# Reshaping an antibody against a bacterial hemoglobin

Our target is a hemoglobin from Bacteroidota: MTIQEINIVKRTWKLLRDVDPQLLGDVFYRRLFLTYPSVRPMFREPMTTQYHKFVDMLSLIVSRIDRPEEVMSEIAQLAQRHERYGVKPEHYPVVGETLLWTLEQGLGNQWNNDVKQAWEACYQTLVQAMLEKA

We start from this antibody Fv, with each chain numbered sequentially: VH: QVQLVQSGAEVKKPGSSVKVSCKASGGSFRKNAIHWVRQAPGQGLEWMGGIYPIFGVTDYNQRFKGRVTITADESTSTAYMELSSLRSEDTAVYYCARKQKRGDYYIGIGYWGQGTLVTVSS VL: DIVMTQTPLSLSVTPGQPASISCRSSQSLLLSNGNTFLHWYLQKPGQSPQLLIYFASKRYSGVPDRFSGSGSGTDFTLKISRVEAEDVGVYYCMQSFEKPYTFGQGTKLEIK

The two are predicted to dock like this:
Amino acid sequence: MTIQEINIVKRTWKLLRDVDPQLLGDVFYRRLFLTYPSVRPMFREPMTTQYHKFVDMLSLIVSRIDRPEEVMSEIAQLAQRHERYGVKPEHYPVVGETLLWTLEQGLGNQWNNDVKQAWEACYQTLVQAMLEKA
Amino acid sequence: QVQLVQSGAEVKKPGSSVKVSCKASGGSFRKNAIHWVRQAPGQGLEWMGGIYPIFGVTDYNQRFKGRVTITADESTSTAYMELSSLRSEDTAVYYCARKQKRGDYYIGIGYWGQGTLVTVSS
Amino acid sequence: DIVMTQTPLSLSVTPGQPASISCRSSQSLLLSNGNTFLHWYLQKPGQSPQLLIYFASKRYSGVPDRFSGSGSGTDFTLKISRVEAEDVGVYYCMQSFEKPYTFGQGTKLEIK
Repeated sequence: MTIQEINIVKRTWKLLRDVDPQLLGDVFYRRLFLTYPSVRPMFREPMTTQYHKFVDMLSLIVSRIDRPEEVMSEIAQLAQRHERYGVKPEHYPVVGETLLWTLEQGLGNQWNNDVKQAWEACYQTLVQAMLEKA
Repeated sequence: QVQLVQSGAEVKKPGSSVKVSCKASGGSFRKNAIHWVRQAPGQGLEWMGGIYPIFGVTDYNQRFKGRVTITADESTSTAYMELSSLRSEDTAVYYCARKQKRGDYYIGIGYWGQGTLVTVSS
Repeated sequence: DIVMTQTPLSLSVTPGQPASISCRSSQSLLLSNGNTFLHWYLQKPGQSPQLLIYFASKRYSGVPDRFSGSGSGTDFTLKISRVEAEDVGVYYCMQSFEKPYTFGQGTKLEIK
């Protein structure tokens, strides 16, 4: 990722970080299950737990996107959990599409092509790290 | 300081509708949900639903089965709850409310409007 | 829906004596980050509910230290160490763990 992309991701995440994690997670998973209902059975914990885990993991990754080595153990643990629950490489584009949609809705007029490209780069960096550690 | 000011009491006939307003001040209207809770006379509290202006998302308690419509107007920082097909058992005080925030945590509903009495009688 | 069950539904207490109210949820309210999404409210006569205790055990700002909350998982207790006349009203537990948010039936506290 470029320095400009990292700065865009960090700046725009700050605009959403203080939203209630239950709301942000609920919007994400509601969209995911609406558009891709086949992934719903892979989620075994109560959904409120998933909402907070989603937001906390995303915050951690964004805070360290300029130093990804600092979160490699957390990324590896995430990849191992997903593999145990049957998550496959074809599921990552689905999650990415849902993430970008959620960010677009939340950012409103702050969403533009530069923001979209930065978040796409951020997500692909995460996916590459997860696939390498799996 | 968060304040929630509701519209005044209403008397309605069965089968009609009521629309209660809730004007919010303090804090970000866009980033904070407005919840609606009702209380029939001598009864407990019942969550009806809420609106999350940042995403334009509404959630409804299924007990109301589409009789409730919650909307928000960001330009006036005002939320609305409309209850249709009124019955005598809908006689209640209707509260709007917001979750309280402490640091980075939402800690439950902590800000309540003054309540709006809706009386349904023929 | 998470069912919240309060006991007792009514209490009559001599001033200066302790009071204890129980709340049970039909499922755990504990989140993996350690927070328990159980809150206690007091509704004084003719008033809106007011927050007393959040996350099972934490006193809200301005709440006297004679109020305390305890419990985790599914079993919760609100205690008043010395009941005062201003404590009369109806006490509710409430879960915000998942929608629909639900309240206990209420416990009416009266002074003998």

None of these binders has been made or tested, so every structure and outcome is a prediction.

## 1. Light F97->S

We begin with light F97, which rests against target T48 and hydrogen-bonds through its backbone to Q22 and T48. Judged against the template, our best design so far, the predicted effect of F97->S is reduced binding. No reliable pose emerges. Serine could make the same backbone bonds, so the missing ring is the likely cost.

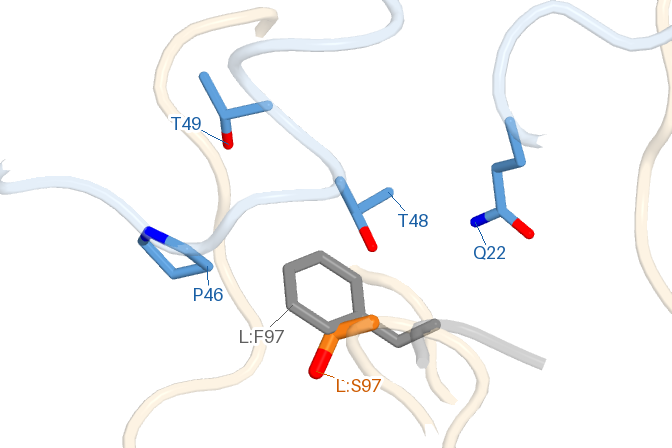
Light F97->S, with the old side chain gray, the new one orange, and target Q22, P46, T48 and T49 blue. The close-ups each come from a single predicted structure, whose polar contacts are dashed; the text follows the consensus of the predictions, so the two can differ.

## 2. Heavy D59->Y

Heavy D59 forms a salt bridge with target R30 but also sits near the negatively charged D26. With tyrosine in place, predicted binding is far stronger, and this variant becomes the template.

Heavy Y59 lies against target D26 and hydrogen-bonds to it, and heavy V57 now meets target L23. Replacing repulsion with a hydrogen bond probably outweighs losing both the salt bridge and the bonds from heavy K99 and light Y101 to target Q22.

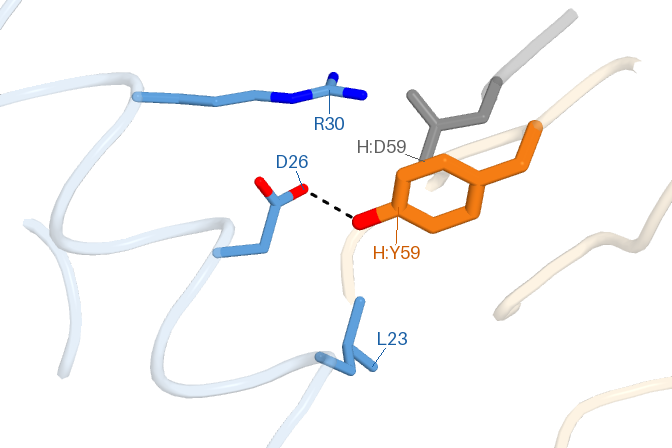
Heavy D59->Y with target L23, D26 and R30.

## 3. Heavy Y52->I + F55->W

Heavy Y52 touches target L23, while heavy F55 nestles among target L23, L24, V27, Q105 and G106. In the model, this variant looks like a far worse binder, with no dependable pose. Tryptophan may overfill that largely hydrophobic patch, but either mutation could be responsible.

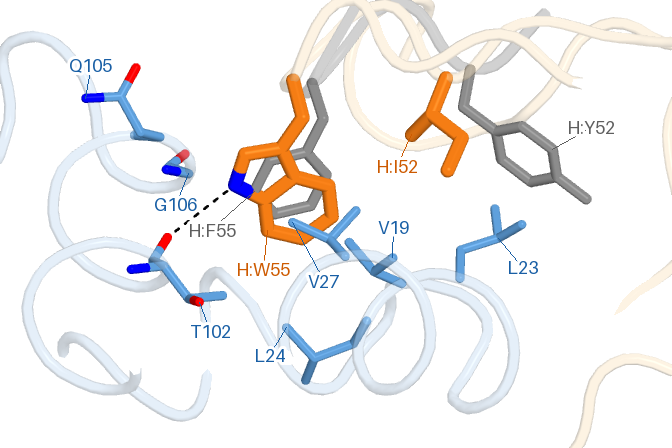
Heavy Y52->I + F55->W with target residues including L23, L24, V27 and G106.

## 4. Heavy V57->W

Heavy V57 leans on target L23. With tryptophan here, the prediction is that the antibody plausibly binds worse. The ring contacts target V27 and R30 instead, and heavy K31 loses its salt bridge to target D18. The extra bulk may nudge the antibody out of position.

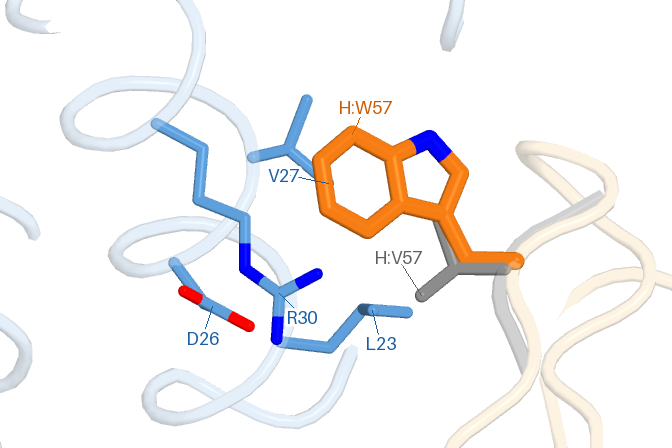
Heavy V57->W with target L23, D26, V27 and R30.

## 5. Heavy I54->F + light L31->F

Heavy I54 sits against target G106, and light L31 against target T48, T49 and H52. The computed effect of the two phenylalanines is a large reduction in binding. The pose is uncertain, though rigid rings may fit poorly where branched side chains sit comfortably.

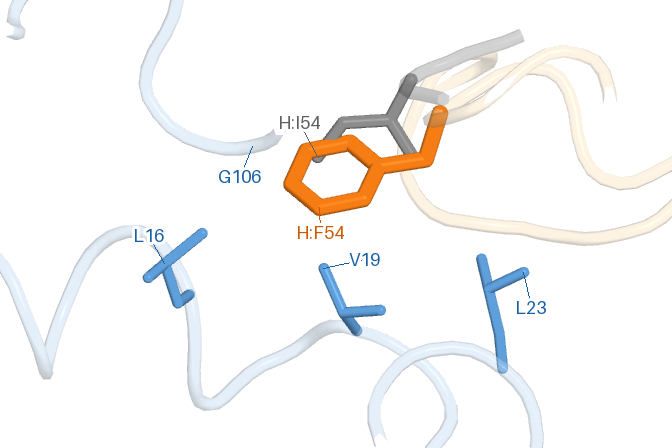
Heavy I54->F with target L16, V19, L23 and G106.

## 6. Heavy F55->W + V57->I

Both original residues touch target L23, with heavy F55 also covering the surrounding patch. With these mutations in place, modelled binding is far weaker than the template's. We get no trustworthy pose; enlarging two neighbours at once may crowd the site.

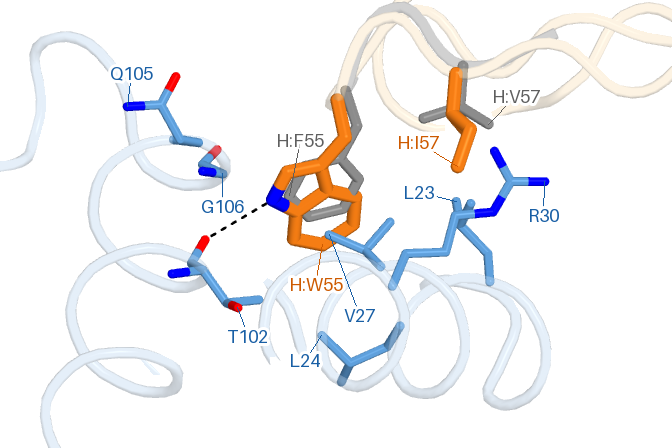
Heavy F55->W + V57->I with target residues including L23, V27, R30 and G106.

## 7. Heavy R30->Y + I54->E

Heavy R30 hydrogen-bonds to the backbone of target G106, the residue heavy I54 rests on. This variant looks like a much poorer binder in the prediction, and its placement is unresolved. Losing that bond could hurt, as could burying a charge beside a nonpolar surface.

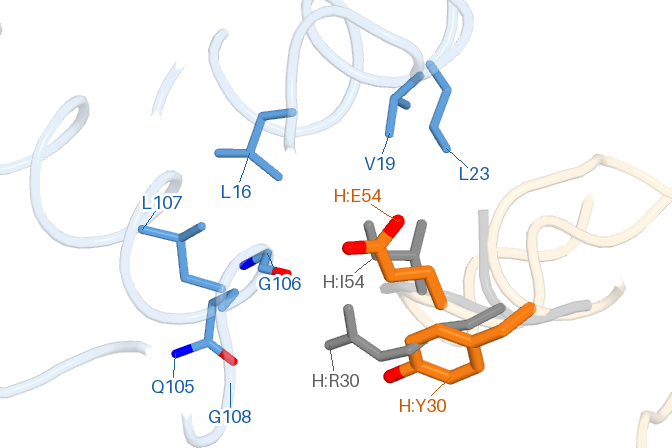
Heavy R30->Y + I54->E, laid onto the template's pose, with target residues including V19, Q105 and G106.

## 8. Heavy I109->L + light S96->N

Heavy I109 has no lasting target contact, and light S96 bonds through its backbone to target Q22. With both mutations, the model suggests plausibly better binding, so we carry both into the template. Light N96 keeps the backbone bond, and heavy L109 still makes no regular contact. The contacts do not explain this gain.

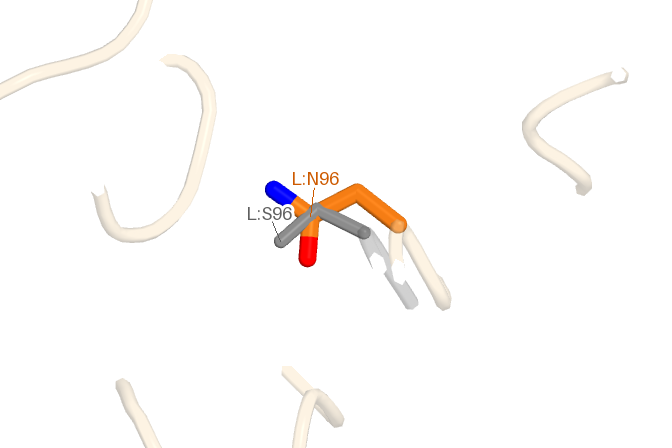
Light S96->N, with no target residue near enough to draw.

## 9. Light F37->I

Light F37 only grazes target Q22 and H52. The predicted effect of isoleucine is a reduction in binding. Light I37 holds no contact with the target, which suggests that the ring's reach or shape is useful.

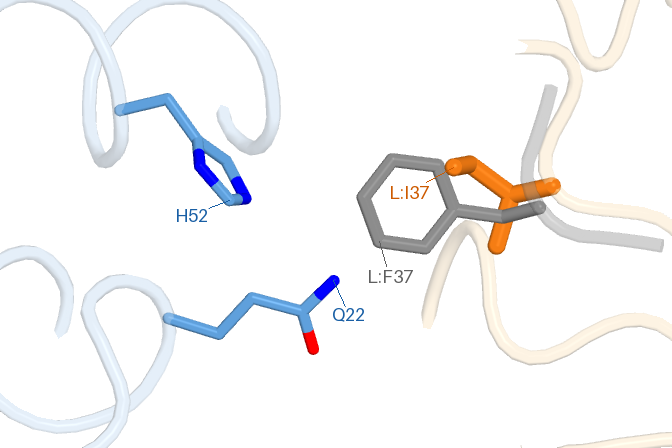
Light F37->I with target Q22 and H52.

## 10. Heavy I54->W

Back to heavy I54 and its contact with target G106. With tryptophan in place, expected binding is far weaker.

Notice how much the new ring touches: target L16, V19 and G106, with a hydrogen bond to the G106 backbone. Heavy Y59 also reaches target R30. But heavy R30 loses its bond to target G106, heavy K31 its packing against target V19, and heavy Y52 a bond to target D20. The ring seems to gain its contacts by displacing its neighbours.

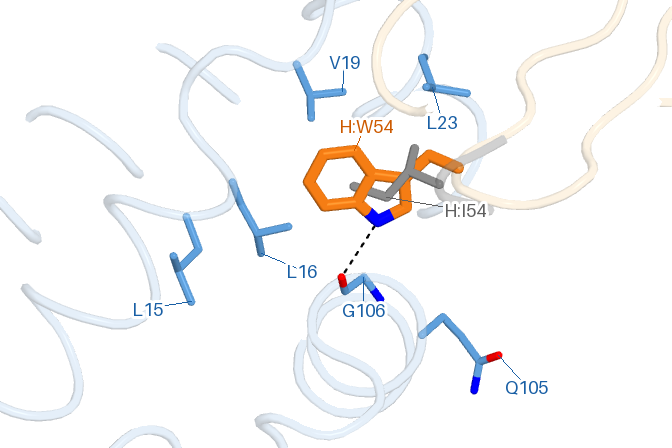
Heavy I54->W with target residues including L16, V19 and G106.

## 11. Heavy Y106->M + light L31->Q

Heavy Y106 lies along target D18 through P21 and bonds to the D18 backbone; light L31 touches target T48, T49 and H52. Computationally, this variant looks like a far worse binder.

Heavy M106 retains only target D20. Light Q31 bonds to target T49 and still touches H52, but light F97 lets go of target T48. A new salt bridge from heavy K101 to target D18 apparently cannot offset the thinner packing at both sites.

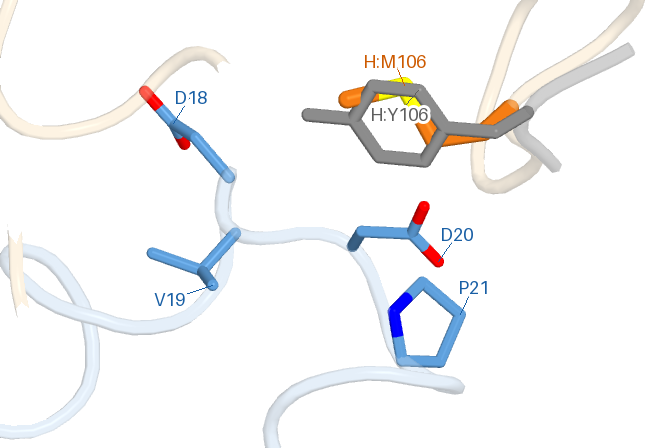
Heavy Y106->M with target D18, V19, D20 and P21.

## 12. Heavy F55->V

Now heavy F55 changes alone, at its patch around target L23, L24 and V27. With valine, the prediction is that binding is plausibly far worse. No convincing pose appears, and valine is probably too short to span the patch. Alongside the tryptophan variants, this suggests a site suited to phenylalanine's size.

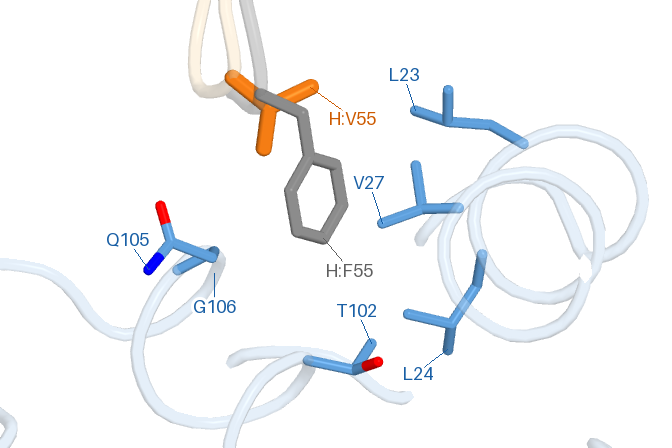
Heavy F55->V, laid onto the template's pose, with target residues including L23, L24 and V27.

## 13. Heavy V57->I + Y106->K

Heavy V57 contacts target L23, and heavy Y106 covers target D18 through P21. The modelled effect of this pair is a large drop in binding, without a settled pose. Lysine might seem suited to the nearby aspartates, but it may be a poor substitute for a broad ring. We cannot separate its effect from the isoleucine's.

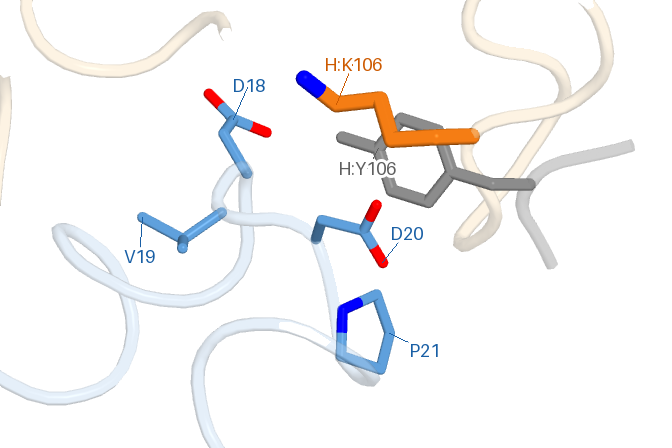
Heavy Y106->K with target D18, V19, D20 and P21.

## 14. Heavy V57->I + light F37->S

Heavy V57 rests on target L23, while light F37 brushes target Q22 and H52. With both replaced, predicted binding is far weaker, and the pose is unreliable. Every variant carrying heavy V57->I has fared badly, but always with a second mutation; here, losing the light-chain ring may contribute.

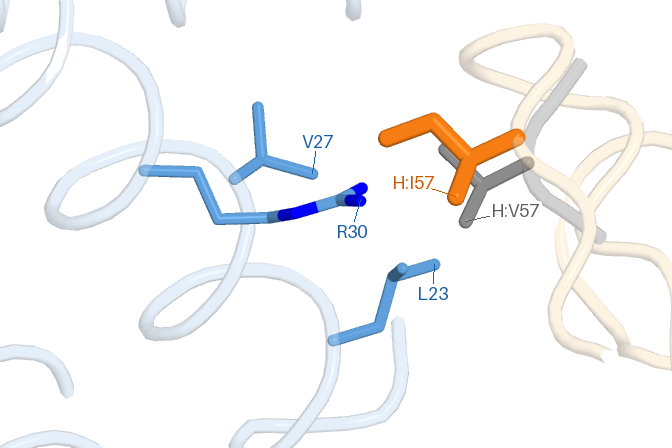
Heavy V57->I with target L23, V27 and R30.

## 15. Heavy A33->G + light T36->N

Neither original residue consistently touches the target. In the model, this variant looks like a better binder, and both mutations join the template. The new residues make no lasting contact either, so any explanation, such as a shift in loop shape, is a guess.

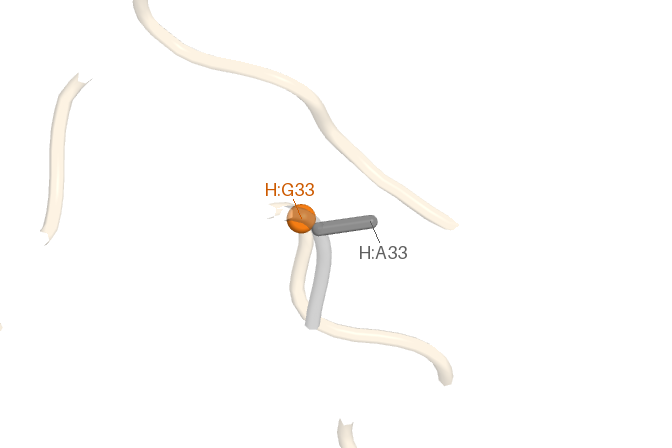
Heavy A33->G, with no target residue near enough to draw.

## 16. Light F37->H

In this template, light F37 presses against target H52. With histidine, the computed verdict is plausibly weaker binding. Light H37 merely skims target Q22, so, like isoleucine, it may be unable to reproduce phenylalanine's fit against target H52.

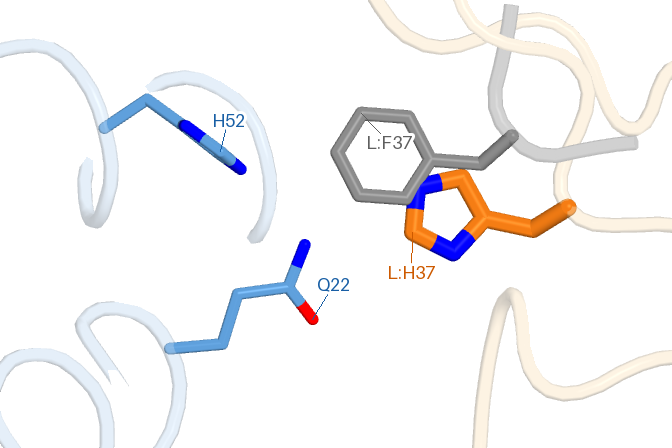
Light F37->H with target Q22 and H52.

## What this target wants

Our best design combines heavy A33->G + D59->Y + I109->L with light T36->N + S96->N. It has a confidently modelled interface and is predicted to bind far better than the start.

Here is its sequence: VH: QVQLVQSGAEVKKPGSSVKVSCKASGGSFRKNGIHWVRQAPGQGLEWMGGIYPIFGVTYYNQRFKGRVTITADESTSTAYMELSSLRSEDTAVYYCARKQKRGDYYIGLGYWGQGTLVTVSS VL: DIVMTQTPLSLSVTPGQPASISCRSSQSLLLSNGNNFLHWYLQKPGQSPQLLIYFASKRYSGVPDRFSGSGSGTDFTLKISRVEAEDVGVYYCMQNFEKPYTFGQGTKLEIK

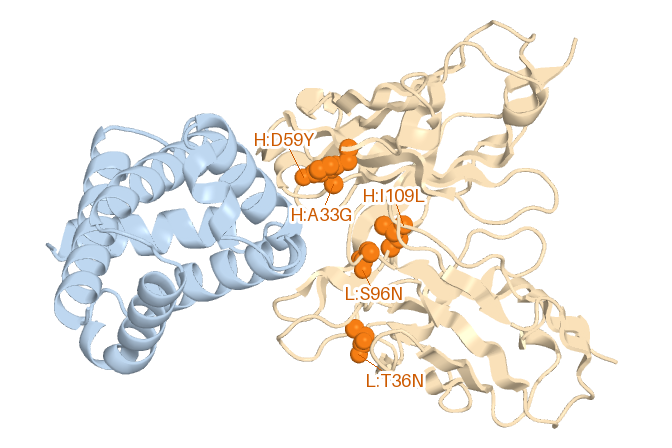
The final complex, with the target pale blue, the binder pale orange, and side chains that differ from the start as orange spheres.

So what do the predictions favor? The clearest gain is tyrosine at heavy 59, offering target D26 a neutral hydrogen-bond partner. Around target L23 and G106, they favor closely fitted hydrophobic side chains: aromatic heavy Y52 and F55, and branched heavy I54 and V57.

The best design also keeps its polar anchors. Heavy K31 and K99 pair with target D18 and D20, heavy Y106 lies along that same loop, and heavy R30 bonds to target G106. Light L31, F37 and F97 supply nonpolar packing around target T48 and H52, while the backbone of light N96 holds target Q22.

The predictions argue against a negative charge beside target D26, tryptophan at heavy 54 or 57, and smaller replacements for the interface phenylalanines. They favor preserving that fit while exploring nearby loop positions, where paired mutations can help without making new contacts of their own.